# Side-chain replacements in a nanobody against 5-hydroxyisourate hydrolase

The surface covered by this binder, a nanobody of 116 residues, spans several strands and adjoining loops of 5-hydroxyisourate hydrolase from Pseudomonadota. It combines aliphatic side chains with histidines and hydroxyl-bearing residues. All structures and binding outcomes here are computed predictions, not experimental measurements.

Target sequence: MGSHTGRLTTHVLDTAHGKPGRGIAVHLYRQQADGRTLICSRLTNADGRCDQPLLEADAMENGTYELDFDIGSYFAALGTDLPEPAFLNIVTLRFAIADANAHYHVPLVCTPWSYSTYRGS

Starting nanobody: QVQLQESGGGLVQAGGSLRLSCAASGNVSSLLLYGWYRQAPGKEREFVAGIFGGNTYYADSVKGRFTISRDNAKNTVYLQMNSLKPEDTAVYYCAALHIATEQFYWGQGTQVTVSS

Here is the predicted structure of the unmutated complex.
Amino acid sequence: MGSHTGRLTTHVLDTAHGKPGRGIAVHLYRQQADGRTLICSRLTNADGRCDQPLLEADAMENGTYELDFDIGSYFAALGTDLPEPAFLNIVTLRFAIADANAHYHVPLVCTPWSYSTYRGS
Amino acid sequence: QVQLQESGGGLVQAGGSLRLSCAASGNVSSLLLYGWYRQAPGKEREFVAGIFGGNTYYADSVKGRFTISRDNAKNTVYLQMNSLKPEDTAVYYCAALHIATEQFYWGQGTQVTVSS
């Protein structure tokens, strides 16, 4: 496995408040036949991004991955009036990397009641 | 790049109605989300209503009184405000997310004043 030129990044966008999602726990997993293996854990910065790519260089490999976002704790900490249990707590995005030399940007657009993702740039 | 312009604010007596408009111009093809927020004097900006993923969302304080709608052909979002109360007095802002730049855009605000 050689070094690759692609990378994996994310960005959390809080559309309930119209601002980046600061301080959100993000966990990246590699999906395997009988489960998933944790690759890294990050906390989003003031811009709602991670200070370093989630994958780069030797870590970029083709395969299937999952990103977990703890948006329930985030909205609760902001004082949002949420039911118990909250409708969304951990949001999991499952996606694949088919070209380890390509850039994969996987944003999360969210409210306490909805989310979307897409392949960004 | 993207400009949002609110209109329709003004002075109204309690129990009255206003309709706010938020027109988007510029590079609008990548705008995903429109929301309405308000800021009363001395308070933090708060969410009022939003359209996201084909669904509408409202703050508890306005449910049943305010209705958000969108006209995609005109790149315009509306807030119909009925049964207005003095506590609805605020500057109302619209906002949108540009999904290509992942940046929020905000209008300059329109004043709504509800007299008792």

Numbering is sequential along each chain and follows no antibody scheme. In the starting model, all three complementarity-determining regions (CDRs) meet the target. CDR1 touches target Thr15, CDR2 lies over the strands bearing Val109 and Ser116, and CDR3 covers Leu13 and its surroundings. From the binder's framework, Tyr37 hydrogen-bonds to the backbone of target Thr15, and Trp106 rests on target Gly18. Each candidate is made from, and compared with, the running best.

## Leu97Trp and Ile99Phe

Leu97Trp with Ile99Phe leaves the binder's predicted hold on the target far looser than at the start. Both positions lie in CDR3, where Leu97 sits against target Leu13 and Val109, while Ile99 contacts target Tyr118 and hydrogen-bonds to it through its own backbone. With two larger aromatic residues, the nanobody cannot be placed reliably. Crowding is plausible, but neither replacement can be blamed individually.

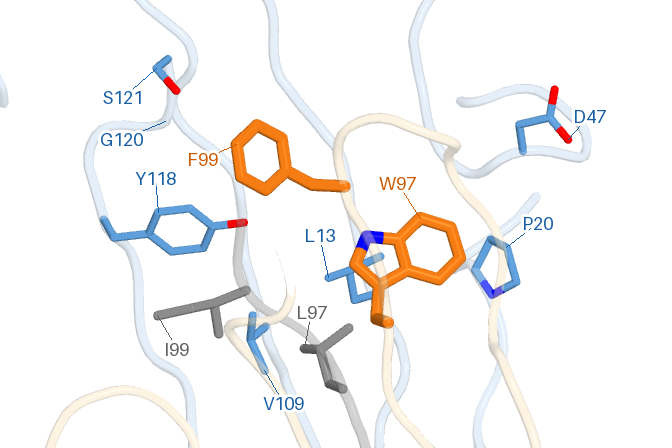
Leu97Trp and Ile99Phe near target Leu13, Val109 and Tyr118, with old side chains gray, new ones orange and target residues blue. Dashes in these pictures mark polar contacts in a single prediction; some don't hold up in repeat predictions, and the text doesn't count them.

## Leu97Phe

Put simply, Leu97Phe is predicted to make the binder stick far less tightly. This replacement alone is enough to leave the binding orientation uncertain. The likely reason is that branched leucine fits against target Leu13 and Val109 in a way that a broad, rigid ring cannot, although both are hydrophobic. The starting design remains the running best.

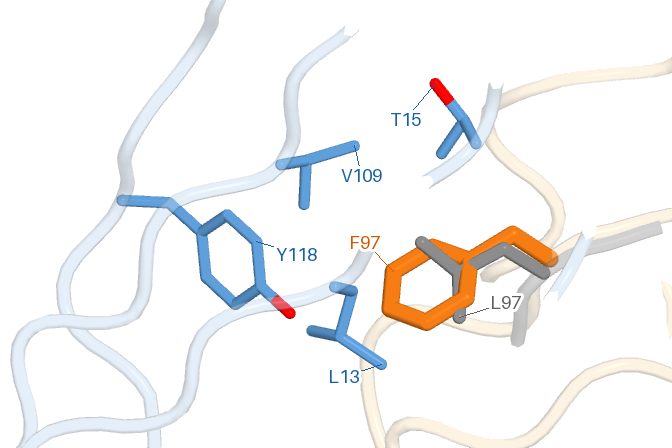
Leu97Phe beside target Leu13, Thr15, Val109 and Tyr118.

## Leu33Trp

The outcome of Leu33Trp for modelled engagement of the target is an improvement. This CDR1 position lies against target Thr15 both before and after the replacement, so no new partner explains the gain. The broad indole may simply cover the threonine more fully than leucine does. Trp33 is carried forward.

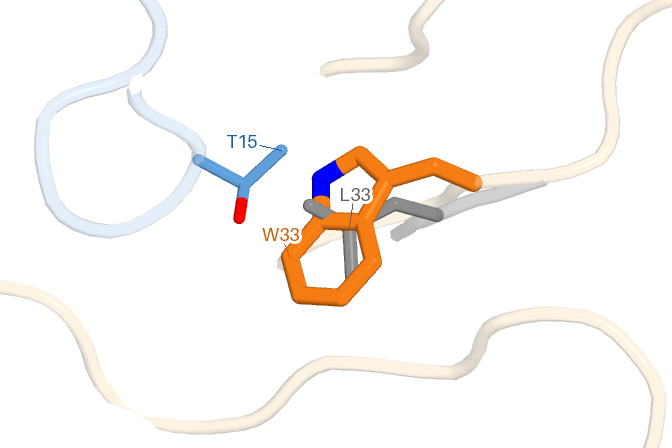
Leu33Trp next to target Thr15.

## Gly54Thr, Asn55Lys and Tyr57Glu

Consider next Gly54Thr, Asn55Lys and Tyr57Glu in CDR2, which together help predicted binding. Tyr57 rests on target Ser114, whereas Glu57 hydrogen-bonds to target Thr111 and Ser114 and lies against the former. Binder Phe52 also gains contact with target Tyr118. A carboxylate suits two neighbouring hydroxyl groups, and positions 54 and 55 make no lasting contact in this model, but the contribution of Glu57 is not isolated. All three replacements enter the running best.

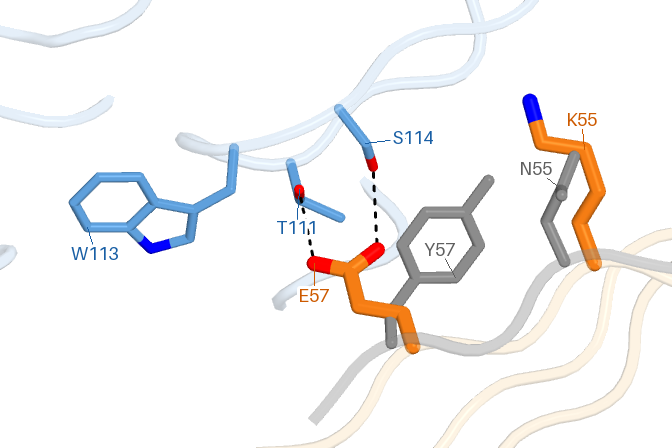
Tyr57Glu and Asn55Lys with target Thr111, Trp113 and Ser114.

## Leu31Phe and Leu32Val

For Leu31Phe with Leu32Val, computed binding is improved relative to the running best. Neither CDR1 leucine touches the target consistently, nor does Phe31, but Val32 meets target Tyr118. In CDR3, the backbone of Thr101 gains a hydrogen bond to target Arg49, while that of Ile99 loses its bond to target Tyr118. This suggests a small resettling of the loops, which either replacement could cause. Both are retained.

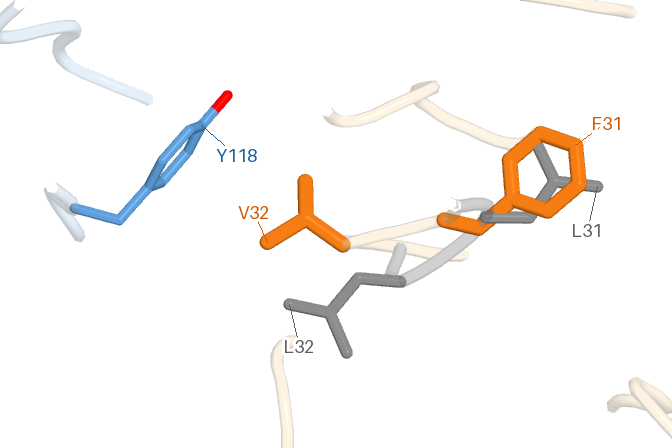
Leu32Val and Leu31Phe shown with target Tyr118.

## Trp33His and Glu57Phe

Trp33His with Glu57Phe leaves the modelled hold far looser than that of the running best. His33 still touches target Thr15 and also reaches Val109, but Phe57 cannot form the glutamate's hydrogen bonds to target Thr111 and Ser114 and finds no stable partner. Binder Val32 and Phe52 both lose target Tyr118, and Phe52 also loses Val109. The missing polar anchor is a likely cause, although the smaller ring at position 33 may contribute.

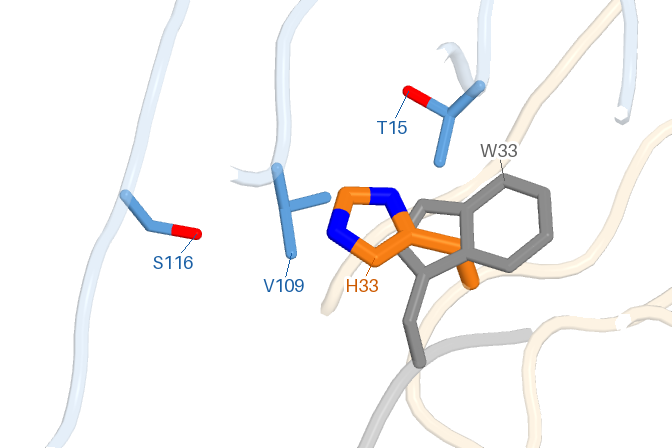
Trp33His near target Thr15, Val109 and Ser116.

## Lys55Asn

In short, the reversion Lys55Asn is expected to let the binder stick about as tightly as before. In the current running best, Lys55 of CDR2 hydrogen-bonds to target Ser116 and the backbone of Tyr115, and asparagine keeps neither bond. These bonds apparently add little, perhaps because a flexible lysine is almost as well satisfied by water. The running best keeps Lys55.

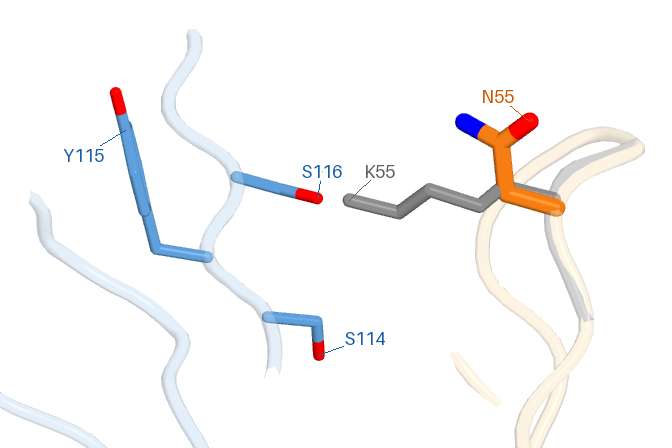
Lys55Asn alongside target Ser114, Tyr115 and Ser116.

## Phe104Arg

The result of Phe104Arg is a large loss in predicted engagement. Phe104 of CDR3 spreads across target Leu13, Thr15, Gly18 and Lys19. Arginine keeps the last two and hydrogen-bonds to the Gly18 backbone, but gives up Leu13 and Thr15. Neither that bond nor new packing between binder Glu102 and target Tyr118 compensates. The patch probably needs nonpolar cover, and a positive charge beside target Lys19 may add a penalty.

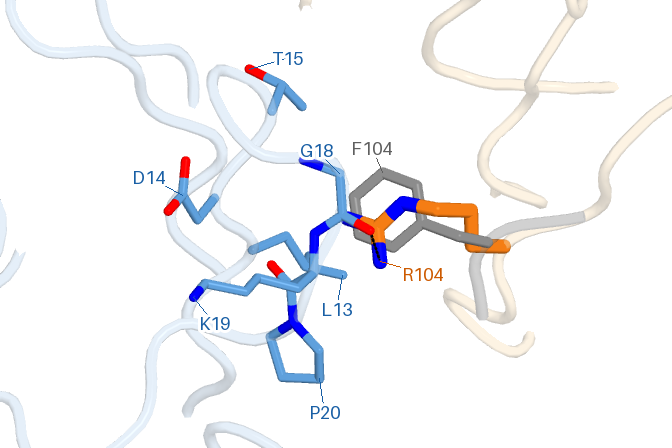
Phe104Arg among target Leu13, Thr15, Gly18 and Lys19.

## Phe52Tyr, Leu97Tyr and Phe104Tyr

Taken together, Phe52Tyr, Leu97Tyr and Phe104Tyr severely hurt computed binding. In the running best, Phe52 covers target Val109, Ser116 and Tyr118, while Leu97 and Phe104 converge on target Leu13. The candidate yields no dependable arrangement of the complex, so its contacts cannot be read. Burying new hydroxyl groups may be costly, though the earlier Leu97Phe result suggests that a ring at position 97 could suffice.

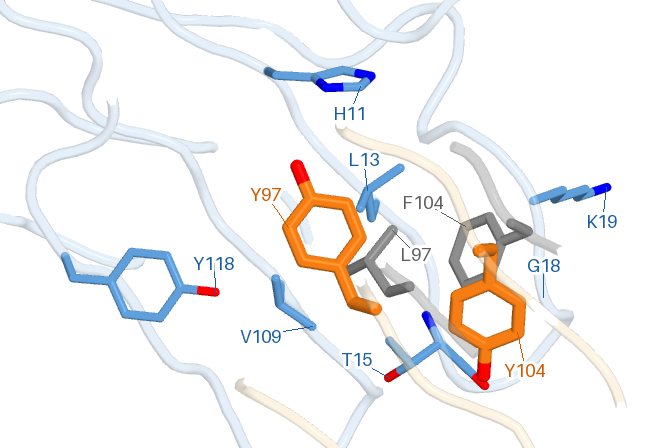
Phe104Tyr and Leu97Tyr with target Leu13, Thr15, Gly18, Lys19 and Val109.

## Leu97Phe and Glu102Phe

Leu97Phe with Glu102Phe leaves the predicted hold much looser. Glu102 of CDR3 hydrogen-bonds to target His11, His105 and Tyr118 and lies against His11, Leu13 and Pro107. A phenyl ring cannot reproduce those bonds, and the nanobody again has no well-defined placement. Because Leu97Phe is damaging by itself in the starting design, the separate cost of losing the glutamate remains unknown.

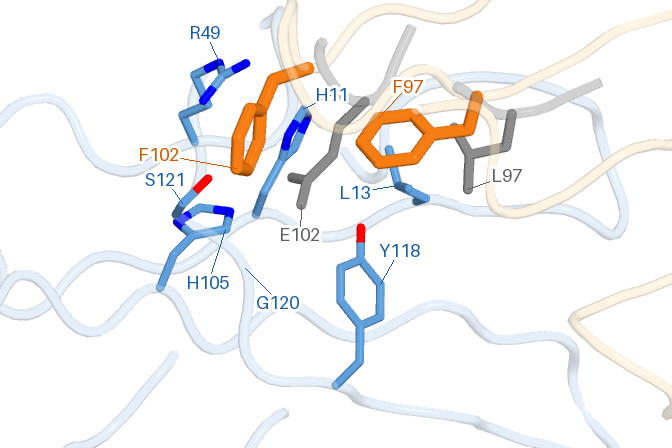
Glu102Phe and Leu97Phe near target His11, Leu13, His105 and Tyr118.

## Glu57Asp and Thr101Val

Simply stated, Glu57Asp with Thr101Val makes the modelled binder stick far less tightly. Aspartate preserves the charge and the hydrogen bond to target Ser114 but loses all contact with target Thr111. In CDR3, Val101 keeps the backbone bond to target Arg49. The contacts therefore point to the reach of glutamate, which is one methylene longer, although an effect of the valine cannot be excluded.

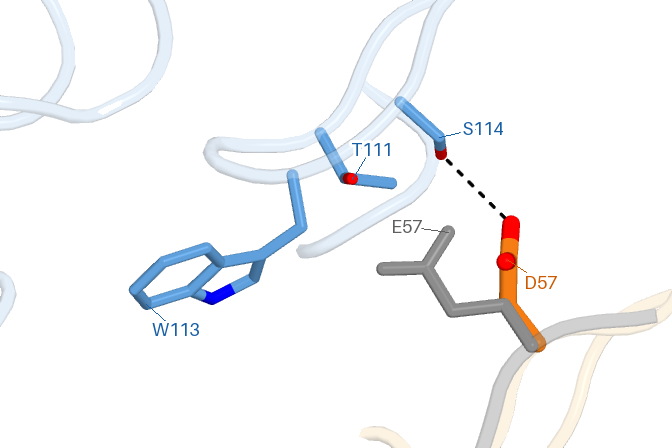
Glu57Asp beside target Thr111, Trp113 and Ser114.

## Leu97His

The outcome of Leu97His for computed engagement is a large loss. An aliphatic side chain resting on target Leu13 becomes a polar ring, and no trustworthy binding geometry emerges. Histidine is smaller than the other rings tried here, which suggests that shape or polarity matters as well as bulk.

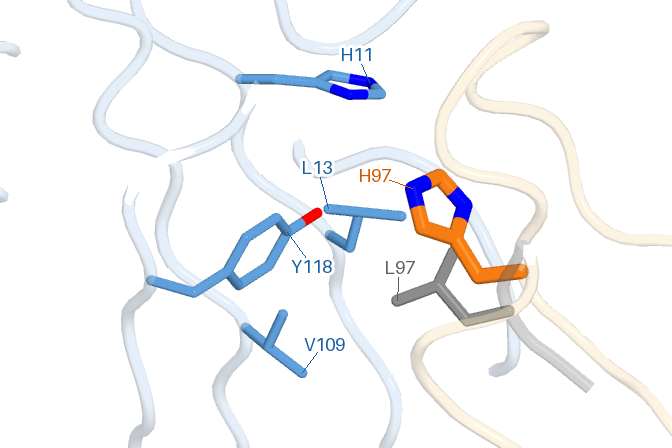
Leu97His with target His11, Leu13, Val109 and Tyr118.

## Phe52Leu, Leu97Tyr and Phe104Met

Consider now Phe52Leu, Leu97Tyr and Phe104Met, which greatly hurt predicted binding. The nanobody shifts, and Tyr97 hydrogen-bonds to target His11 and His105, while binder Glu102 loses its bond to His11. Leu52 retains only target Tyr118, and Met104 merely grazes target Leu13. New contacts appear, including those of binder Ile99 with target Pro107 and Gly120, but they seem a poor exchange for the surface covered by two phenylalanines. The three effects cannot be separated.

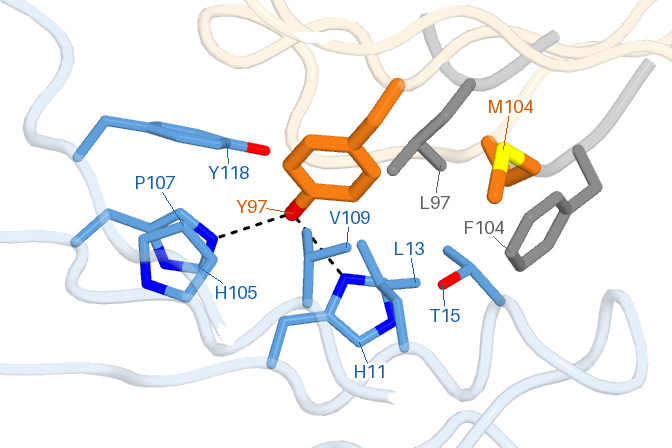
Leu97Tyr and Phe104Met among target His11, Leu13, His105, Pro107 and Tyr118.

## Ile99Phe and Gln103Asn

For Ile99Phe with Gln103Asn, both in CDR3, predicted binding is essentially unchanged relative to the running best. Phe99 keeps the contact with target Tyr118 and adds Gly120, while binder Phe52 loses target Val109. Position 103 has no persistent partner in either form. Position 99 thus appears to have room for a ring, but neither replacement is adopted.

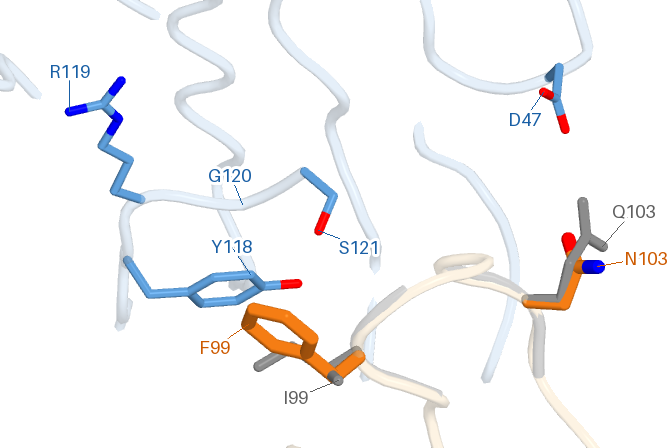
Ile99Phe and Gln103Asn shown with target Tyr118, Arg119 and Gly120.

## Val32Ile, Thr54Asp and Lys55Asn

Val32Ile, Thr54Asp and Lys55Asn leave the expected hold about as it is. Isoleucine meets target Tyr118 as valine does, position 54 still lacks a regular contact, and Asn55 again forfeits the bonds to target Tyr115 and Ser116. These CDR1 and CDR2 positions seem tolerant, and the running best stays the same.

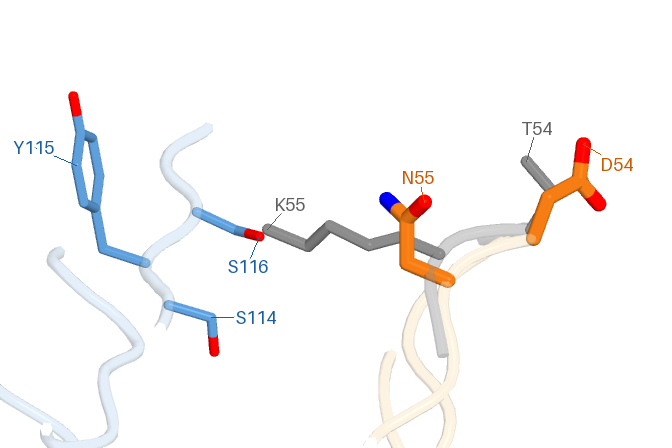
Lys55Asn and Thr54Asp with target Ser114, Tyr115 and Ser116.

## Phe52Gln and Glu102Asn

Put plainly, Phe52Gln with Glu102Asn is predicted to make the binder stick much less tightly. Gln52 trades aromatic packing on target Val109, Ser116 and Tyr118 for a hydrogen bond to Ser116. Asn102 still bonds to target His105 and Tyr118, and through its backbone to His11, but no longer lies against His11, Leu13 or Pro107. Binder Lys55 also loses its bonds, and Glu57 its packing against target Thr111. Hydrogen bonds apparently cannot replace the lost packing or charge, whichever replacement matters more.

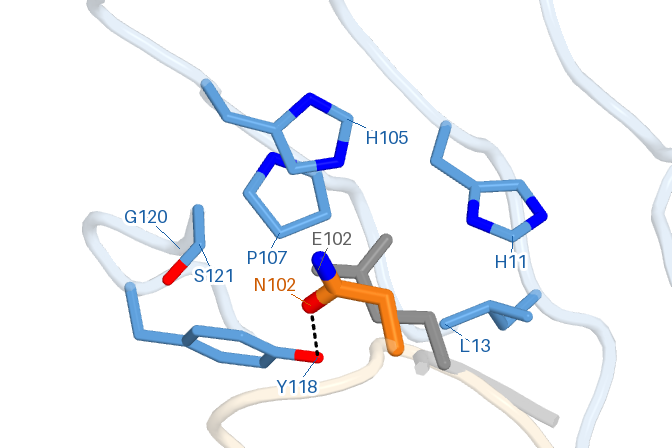
Glu102Asn near target His11, Leu13, His105, Pro107 and Tyr118.

## Trp33Tyr, Lys55Leu and Thr101Tyr

The effect of Trp33Tyr, Lys55Leu and Thr101Tyr on modelled engagement is a loss. Tyr33 stays against target Thr15, Leu55 cannot keep the bonds to target Tyr115 and Ser116, and Tyr101 only brushes target Arg49 where threonine makes a backbone hydrogen bond. Binder Val32 also parts from target Tyr118. Since the Lys55 bonds appear dispensable in other candidates, positions 33 and 101 are the likelier causes.

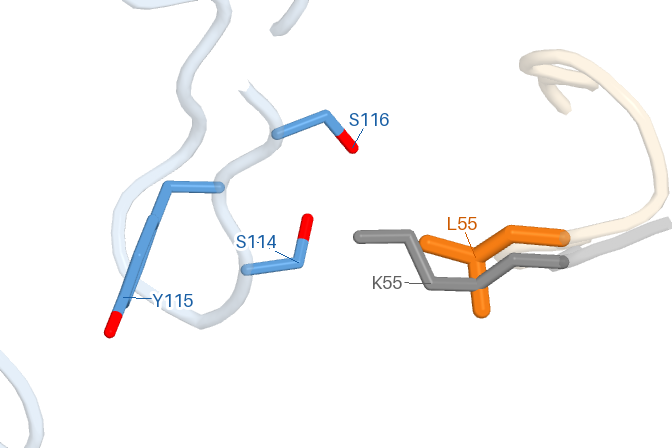
Lys55Leu beside target Ser114, Tyr115 and Ser116.

## What the target favors in a binder

The best design overall carries Leu31Phe, Leu32Val, Leu33Trp, Gly54Thr, Asn55Lys and Tyr57Glu. Its interface is modelled with confidence, and its predicted binding is far better than that of the starting nanobody.

Its sequence: QVQLQESGGGLVQAGGSLRLSCAASGNVSSFVWYGWYRQAPGKEREFVAGIFGTKTEYADSVKGRFTISRDNAKNTVYLQMNSLKPEDTAVYYCAALHIATEQFYWGQGTQVTVSS

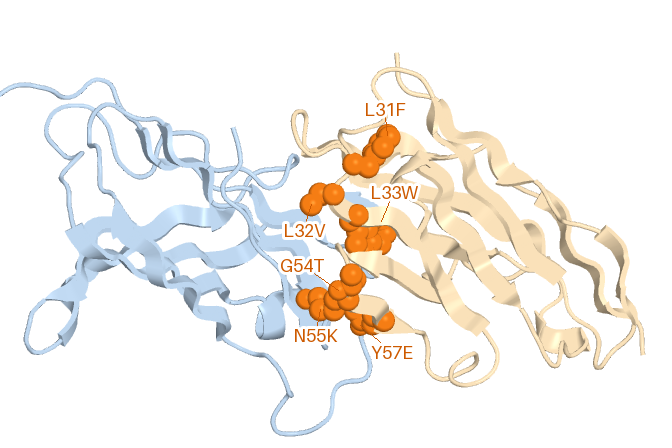
The whole final complex, with the target pale blue, the binder pale orange and side chains that differ from the start as orange spheres.

The predictions favor a closely fitted nonpolar centre: binder Leu97 against target Leu13, binder Phe104 across target Leu13, Thr15, Gly18 and Lys19, and binder Trp33 over target Thr15. Combined replacements support, less directly, keeping Phe52 over target Val109 and Tyr118. They also point to two glutamates as polar anchors, with Glu57 reaching target Thr111 and Ser114, and Glu102 meeting target His11, His105 and Tyr118.

Binder positions 54, 55, 99 and 103 appear more permissive, and position 32 accepts valine or isoleucine. The predictions disfavor any of the aromatic rings at position 97, arginine at 104 and, with less certainty, shorter or nonpolar substitutes for the two glutamates. Above all, they favor preserving the nonpolar contacts over trading them for new hydrogen bonds.